# Designing a minibinder against the helicase RecG

RecG is a bacterial ATP-dependent DNA helicase that remodels branched DNA. The sequence used here may represent just one domain of it.

Target sequence: MPPGRLPVTTRVVPKTDAALAEMYSAVRSEVADGRQVFVVCPLVEDSDKLEAASATAEHQRLSAVFSEMSVGLLHGQMRPDDKEAVMAQFKQGQLDILVATTVIEVGIDIPNATVMIIEDADRFGLSQLHQLRGRVGRGEHASHCFLVADPSTPEGKRRIAAMVETTDGFKLAEVDLSIRGQGTVFGARQAGAKDLKLADILRDAETLMSARREAFAIVAGDPSLSGYPAMADELEVFLGEDDEWLVRS

Starting minibinder, 90 residues: MKKIEREDAEEILRVFNFVFFFDEDEDVEKEITDEFIEKLKEYLGDREEITLEEALRFIRRMLKENYEGYEEYKKEFELMFLLFKYMLLR

Here is the predicted structure of the unmutated complex.
Amino acid sequence: MPPGRLPVTTRVVPKTDAALAEMYSAVRSEVADGRQVFVVCPLVEDSDKLEAASATAEHQRLSAVFSEMSVGLLHGQMRPDDKEAVMAQFKQGQLDILVATTVIEVGIDIPNATVMIIEDADRFGLSQLHQLRGRVGRGEHASHCFLVADPSTPEGKRRIAAMVETTDGFKLAEVDLSIRGQGTVFGARQAGAKDLKLADILRDAETLMSARREAFAIVAGDPSLSGYPAMADELEVFLGEDDEWLVRS
Amino acid sequence: MKKIEREDAEEILRVFNFVFFFDEDEDVEKEITDEFIEKLKEYLGDREEITLEEALRFIRRMLKENYEGYEEYKKEFELMFLLFKYMLLR
Repeated sequence: MPPGRLPVTTRVVPKTDAALAEMYSAVRSEVADGRQVFVVCPLVEDSDKLEAASATAEHQRLSAVFSEMSVGLLHGQMRPDDKEAVMAQFKQGQLDILVATTVIEVGIDIPNATVMIIEDADRFGLSQLHQLRGRVGRGEHASHCFLVADPSTPEGKRRIAAMVETTDGFKLAEVDLSIRGQGTVFGARQAGAKDLKLADILRDAETLMSARREAFAIVAGDPSLSGYPAMADELEVFLGEDDEWLVRS
Repeated sequence: MKKIEREDAEEILRVFNFVFFFDEDEDVEKEITDEFIEKLKEYLGDREEITLEEALRFIRRMLKENYEGYEEYKKEFELMFLLFKYMLLR
């Protein structure tokens, strides 16, 4: 594994003056070294006006906190040309900090961005948090993800804990399934669904995660499956019917 | 050769896709999954049942063709399908 890609360090930042000041000190250190920062505001409700107002207020607040820096703003109510201009400024290094609510939707890779701050992180879904963290850690510098939150629900606490413990998307998917339940994963089929379907989905997800863990462990220890001849034979039978189709592609 | 209902095959496919495409935005994962479900429906036609093994081969083919990391861990993922079958048949 090349050493040029470091794991993103994820920390919970309580909403206390001391914890926030420590986080802001880390931000100042990274910007002083020429790196850049994302700040993502929560989408509490699906309202374009609330989205814009929340991001604008946070931008104003952080511009005062970091008055020596250039702080940009990106939200969904901005015109496309204005969004593009702000993103170009950030990509070119003209903005030190970008305060946004639409960072997930932009999909831009900013290798020089080494800090991700997620405001009110307990209001985000686990897949959203994982995607936001993935916006940093793409360059050669150590990267940090700060989850600003005082979670109050068991689900919020579990999401935050999982984010701190792992960057593994498969492991996070398992946690997300256990939290979200049947309806969130499967959409329109969930209305009035029987409890049996939820139990089947959770069992199948657990089975998949167990199968994945065991398969990776077996291959790591015995890549030729020499210690598992019956399994190797059955695998060839399973794959043999598909080999003809695979050769064509 | 255990037979499962077509709806069970759809549920299994949704579970695989949620896990494999977790790194995608929720809307993108949903779009990929809806497309795979439509292809499964076309594949099944009027059948109400399918063998577990045939369903897993279909899901494997879909992931192999559409999941970018599949070839990097091909041995692991193919063994994973076999182990999933074993564990589910218990």

The target site is mostly helical. One side mixes polar and nonpolar residues, including Ser127, His130, Phe170, Ala173, Asp176 and Arg180. The other is a largely hydrophobic stretch running from Leu208 through Phe216 to Phe238, bordered by acidic side chains. The binder faces these surfaces mainly with helix 1, the loop after it, and helices 3 and 4.

All structures and effects on binding come from computer modelling, with no experimental measurement. Each design is made from, and compared with, the best one so far, called the template. Residues numbered up to 90 belong to the binder, and those above 100 to the target.

## 1. Lys75Leu + Leu83Gln

This pair in helix 4 ranks about level with the template and is not kept. Leu75 gives up lysine's hydrogen bond to the target's Pro223 backbone but reaches Leu225. Gln83 loses leucine's contacts with Ala215 and Met231 while hydrogen-bonding to Glu214. These trades between polar and nonpolar contacts may cancel.

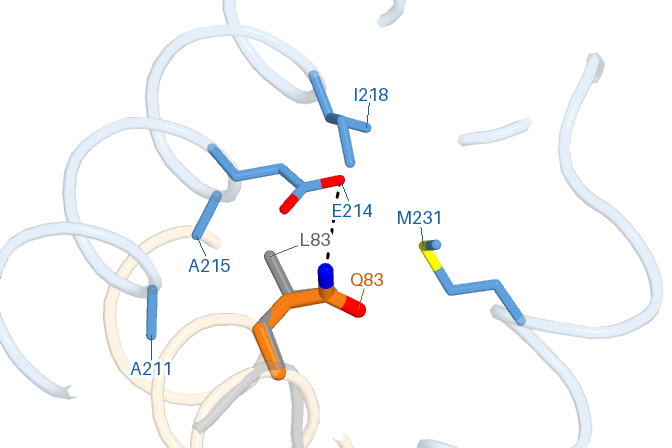
Leu83Gln near Ala211, Glu214 and Met231, with the old side chain in gray, the new one in orange and target residues in blue. Each close-up shows one of several predicted models, with close polar atoms joined by dashes; the discussion ignores those that don't recur across predictions.

## 2. Leu83Ile + Leu88Phe

With these two mutations the ranking is essentially unchanged, and the template stays. Ile83 still lies against the target's Ala211, Glu214 and Ala215, though it misses Met231. Phe88, like the leucine before it, only grazes the target, so the larger ring seems to find little to cover.

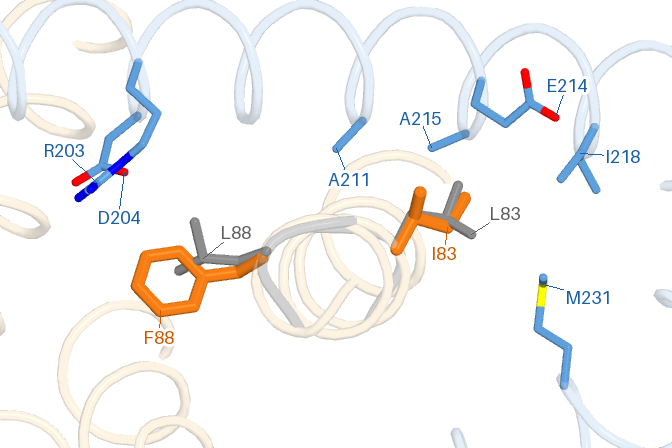
Leu83Ile + Leu88Phe with target residues including Arg203, Asp204, Ala211 and Ala215.

## 3. Glu11Leu + Phe77Arg

The design carrying both mutations ranks worse and is dropped. Leu11, in helix 1, gains contact with the target's Asp200 and Ile201. In helix 4, Phe77 rests against Phe170 and Phe216, whereas Arg77 finds no lasting partner. Losing that aromatic cluster is the likelier cause, although neither mutation is tested alone.

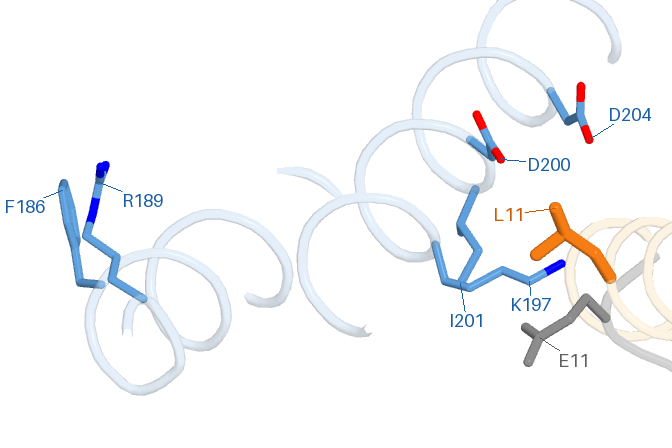
Glu11Leu with nearby target residues, including Asp200, Ile201 and Asp204.

## 4. Arg90Gln

Arg90Gln makes no appreciable difference to the ranking and is left out. Neither side chain at the binder's C-terminus holds a contact with the target, which probably explains why removing the charge matters so little.

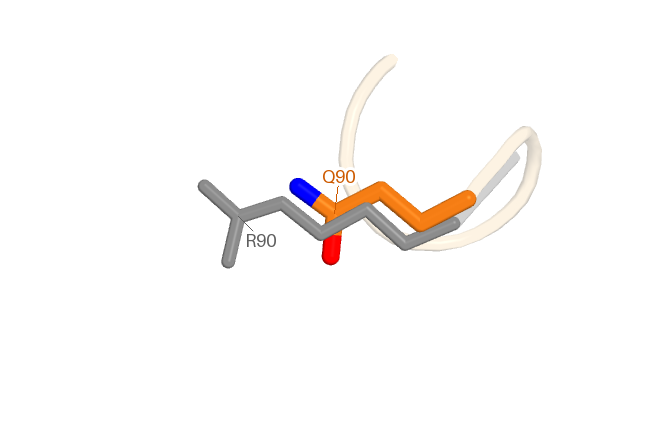
Arg90Gln, with no target residue near enough to draw.

## 5. Phe22Tyr

Phe22Tyr is expected to enhance affinity, and this design becomes the template. In the loop after helix 1, Phe22 sits among the target's Leu126, Ser127, His130, Leu172, Ala173 and Asp176. Tyrosine keeps most of that packing, exchanging Leu126 for Gly169, and adds hydrogen bonds to the Ser127 backbone and to Asp176. A hydroxyl can both donate and accept hydrogen bonds, which appears to suit this partly polar pocket.

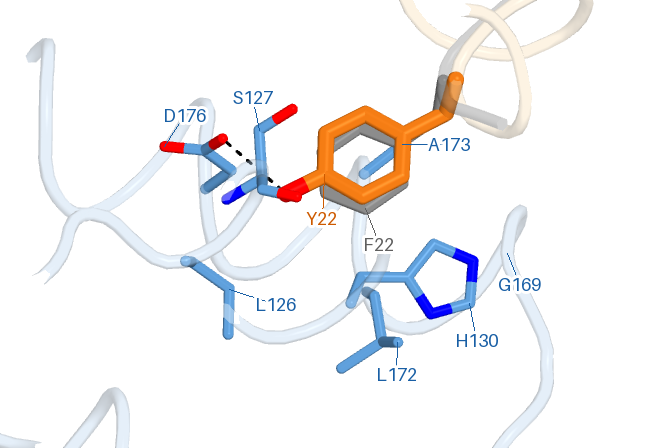
Phe22Tyr among Ser127, His130, Leu172, Ala173 and Asp176.

## 6. Phe18Arg

By the model, the Phe18Arg design is less likely to bind, so it is discarded. From helix 1, Phe18 covers the target's Ala173, Asp176, Leu177 and Arg180. Arginine abandons this surface and merely brushes Ser127. Although Asp176 might look like a salt-bridge partner, the patch seems to prefer a broad nonpolar face.

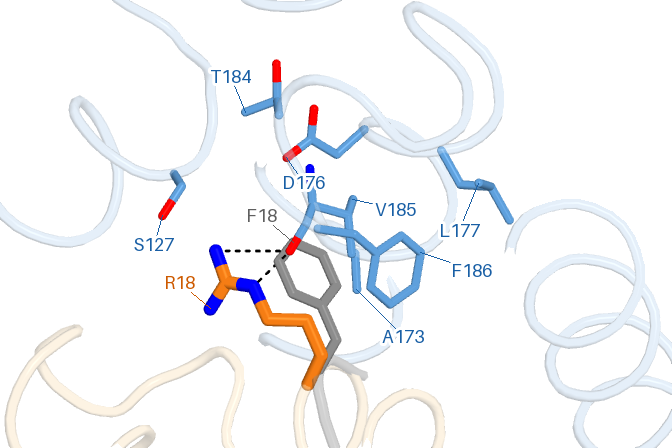
Phe18Arg with Ser127, Ala173, Asp176 and Leu177.

## 7. Phe16Ile + Phe84Val

Replacing both rings leaves the ranking about where it is, and the template is retained. Ile16 in helix 1 and Val84 in helix 4 both still touch the target's Leu208, though Val84 loses Thr207. Smaller hydrophobic side chains apparently serve here.

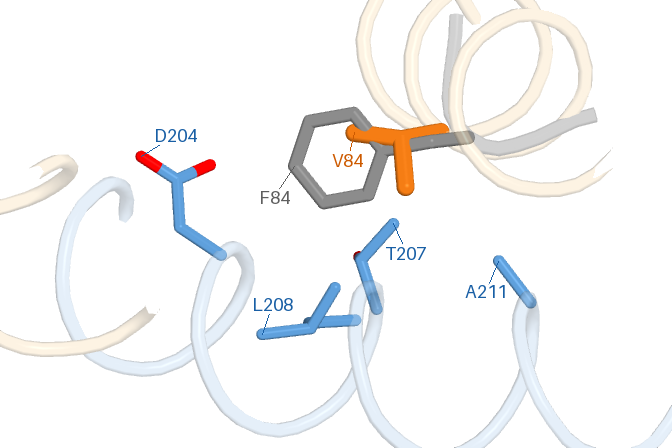
Phe84Val near Thr207, Leu208 and Ala211.

## 8. Asp25Ser + Tyr86Arg

Together these mutations rank higher, and both enter the template. Loop residue 25 only skims the target's Val106 and Gln131, before and after. In helix 4, Tyr86 lies against Glu234, while Arg86 forms a salt bridge with it and reaches Met231. Charge pairing is a plausible source of the gain, but the design does not separate the two mutations.

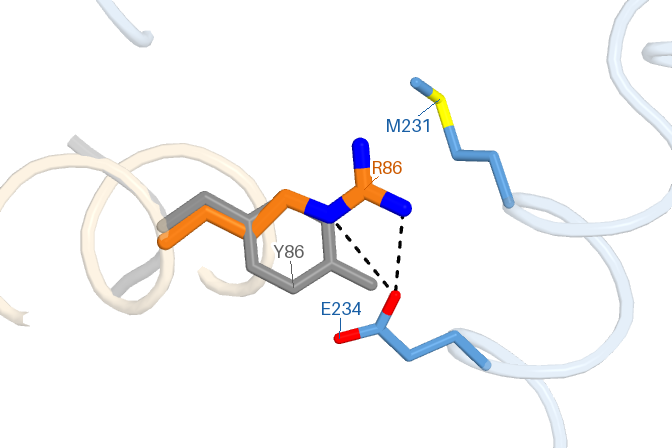
Tyr86Arg beside Met231 and Glu234.

## 9. Tyr22Phe

The reversion Tyr22Phe ranks far lower, and tyrosine stays. Phenylalanine occupies the same pocket but cannot hydrogen-bond to the target's Ser127 backbone or Asp176. The binder's Phe18 also loses contact with Arg180. Since only a hydroxyl is removed, this is strong evidence that the model values that group.

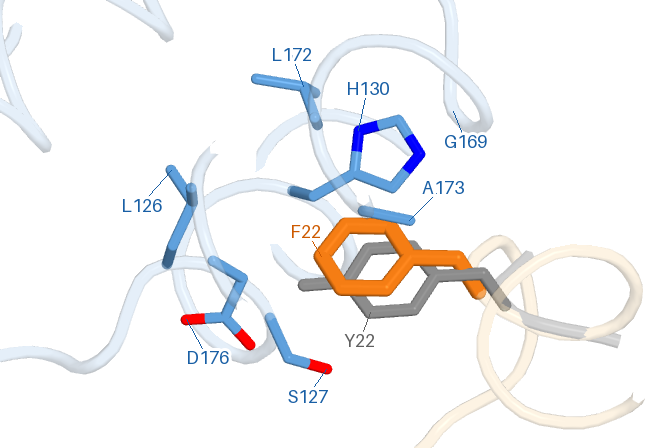
Tyr22Phe in the pocket lined by Leu126, Ser127, His130 and Asp176.

## 10. Val15Ser + Arg60Tyr

This combination is expected to reduce affinity and is not adopted. Val15, in helix 1, nestles against the target's Ile201, Asp204 and Ala205, which the smaller, polar serine hardly reaches. In helix 3, Tyr60 keeps arginine's contact with Leu239 but forfeits the salt bridges to Asp242 and Asp243. Either loss could be responsible.

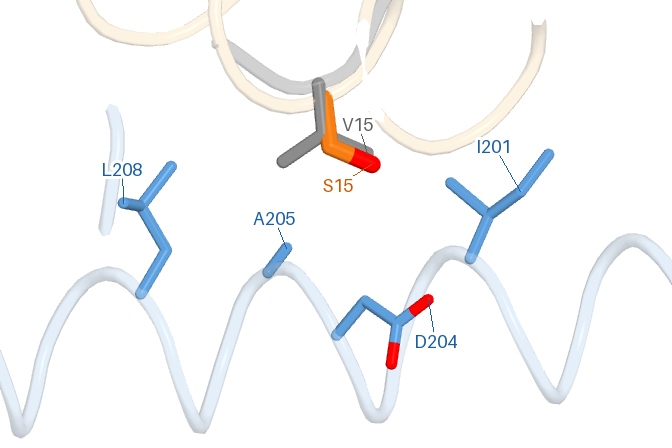
Val15Ser near Ile201, Asp204, Ala205 and Leu208.

## 11. Tyr22Phe + Ser25Asp

Reverting both loop positions gives a design that ranks much worse, so the template stands. Asp25 contacts the target's Val106 and Gln131 and makes a salt bridge with Arg135, but Phe22 again lacks the hydrogen bonds. Because Tyr22Phe alone causes a large drop, it probably accounts for this one, and the new charge pair does not rescue it.

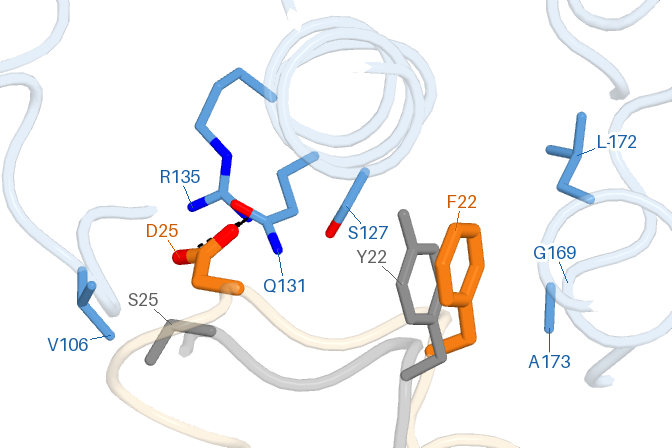
Tyr22Phe + Ser25Asp with target residues including Ser127, Gln131, Arg135 and Ala173.

## 12. Arg61Glu + Lys75Asp

These two charge reversals rank about the same as the template and are set aside. Arg61, in helix 3, has no stable target partner, and Glu61 lands near the similarly charged Asp243. Asp75 keeps lysine's contact with Val219 but loses Trp245 and Arg248. Both changes look unfavorable, so the contacts do not explain the level result.

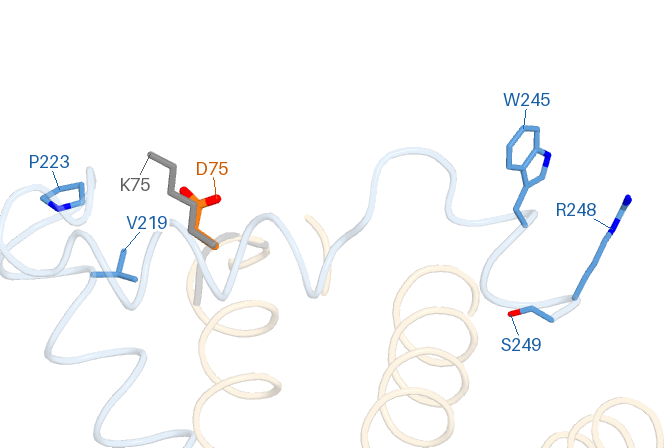
Lys75Asp near Val219, Trp245 and Arg248.

## 13. Arg90Gln

On the current template, Arg90Gln again leaves the ranking much the same and is not kept. The terminal side chain remains out of steady contact with the target, consistent with design 4.

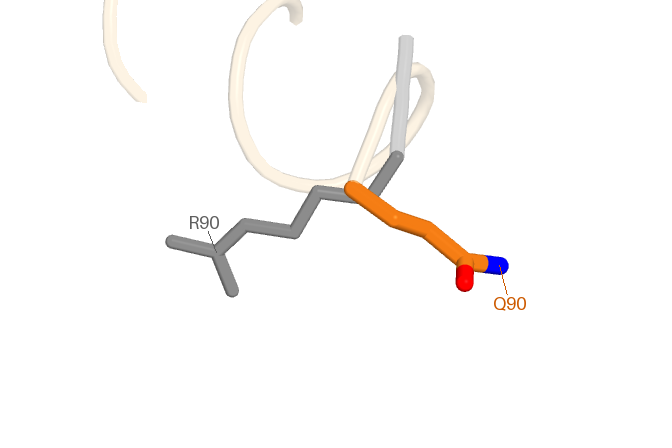
Arg90Gln, shown without target residues because none lies close.

## 14. Met80Leu

The model finds Met80Leu about as likely to bind as the template, which therefore remains. In the middle of helix 4, leucine meets the same target residues as methionine: Leu208, Ala211 and Arg212. A hydrophobic side chain of similar size seems to be enough.

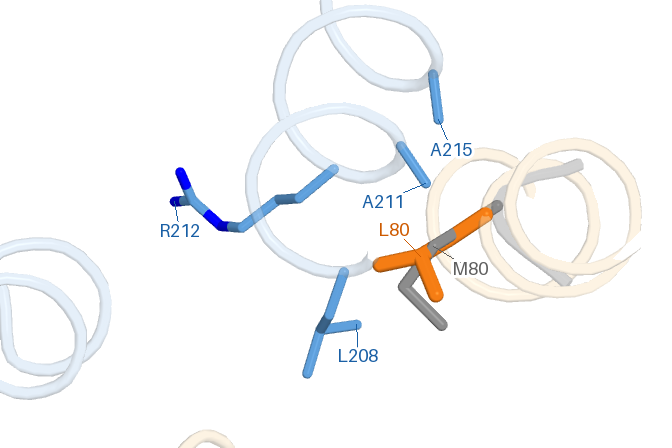
Met80Leu against Leu208, Ala211 and Arg212.

## 15. Phe18Lys + Glu76Leu

This double mutant ranks lower and is rejected. Of phenylalanine's target contacts, Lys18 keeps only Leu177, and it brings a positive charge close to Arg180. Leu76, in helix 4, stays on Phe216 and trades Val219 for Ala215. The result with Phe18Arg makes position 18 the main suspect, though a contribution from Leu76 cannot be excluded.

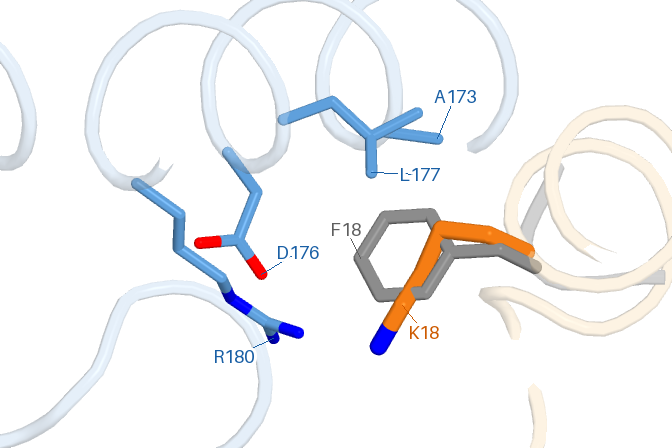
Phe18Lys near Ala173, Asp176, Leu177 and Arg180.

## 16. Glu11Met + Glu26Asp

The model ranks this pair worse, and neither mutation is carried forward. Met11 escapes glutamate's like-charge encounter with the target's Asp204 and touches Asp200 and Ile201. At the start of helix 2, the shorter Asp26 leaves Ser127 and Arg180 and pairs with Arg189 instead. Losing the Arg180 salt bridge may matter, but design 2 loses it without a penalty, so the cause is uncertain.

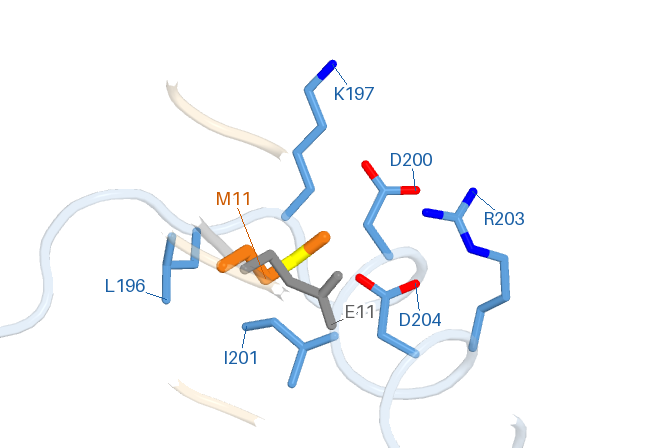
Glu11Met with target residues including Asp200, Ile201 and Asp204.

## 17. Phe81Leu

Phe81Leu has no clear effect on the ranking, and phenylalanine is retained. Its ring, in helix 4, leans on the target's Phe238, which leucine scarcely reaches. The binder's neighboring Leu82 picks up contact with Phe238 and may compensate.

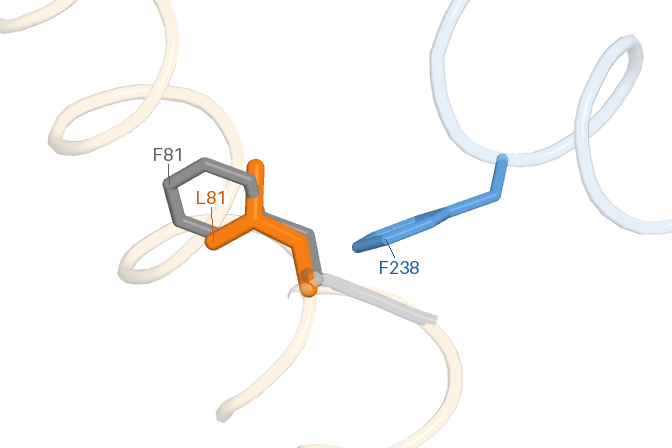
Phe81Leu beside Phe238.

## 18. Lys75Arg + Leu79Val

These helix 4 mutations rank on a par with the template and are not adopted. Arg75 keeps the target's Val219, loses Trp245 and Arg248, and hydrogen-bonds to the Pro223 backbone. Val79 holds Ala215 and Met231 while exchanging Ile218 for Val219 and Leu225. The hydrophobic surface stays covered, which may explain the tolerance.

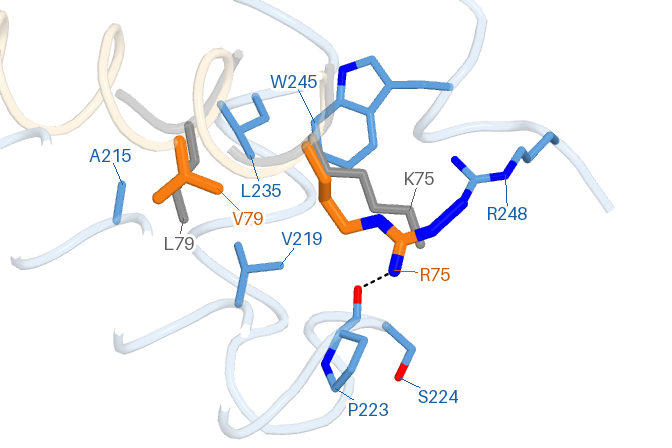
Leu79Val + Lys75Arg with target residues including Ala215, Val219, Pro223 and Trp245.

## The resulting binder

The best design overall is design 8, which carries Phe22Tyr + Asp25Ser + Tyr86Arg. It ranks far better than the starting binder, and its interface is predicted with confidence.

Final sequence: MKKIEREDAEEILRVFNFVFFYDESEDVEKEITDEFIEKLKEYLGDREEITLEEALRFIRRMLKENYEGYEEYKKEFELMFLLFKRMLLR

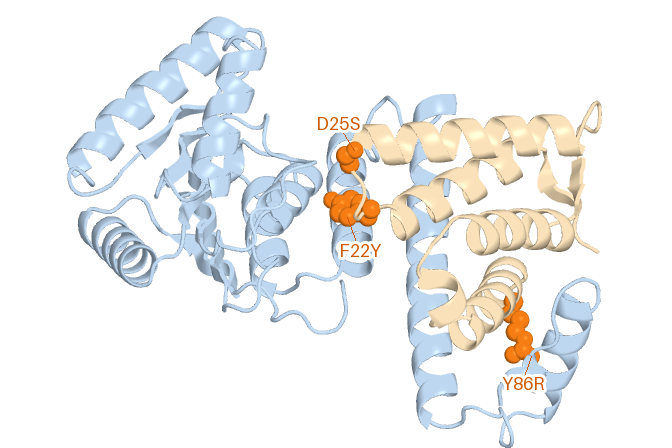
The whole final complex, with the target in pale blue, the binder in pale orange and side chains that differ from the start as orange spheres.

## What this target wants from a binder

The predictions most clearly favor tyrosine at binder position 22, where a ring fills the pocket and a hydroxyl can bond to the target's Ser127 backbone and Asp176. They also favor keeping Phe18 over Ala173 and Leu177. Evidence from paired mutations, which is less direct, supports an aromatic residue at 77 against Phe170 and Phe216, and a nonpolar one at 15 against Ile201 and Ala205.

Helix 4 supplies a broad hydrophobic face through positions 79, 80, 81, 83 and 84, where the model accepts the other nonpolar side chains tried, and even glutamine at 83. Along the target's acidic border, the favored design places Arg86 by Glu234 and Arg60 by Asp242 and Asp243, although neither is tested alone. Positions 61, 75, 88 and 90 appear permissive, with no gain from the changes tried.

The predictions argue against removing the hydroxyl at 22 or placing a positive charge at 18. More tentatively, they disfavor a charged side chain at 77, a small polar one at 15, and the loss of the positive charge at 60.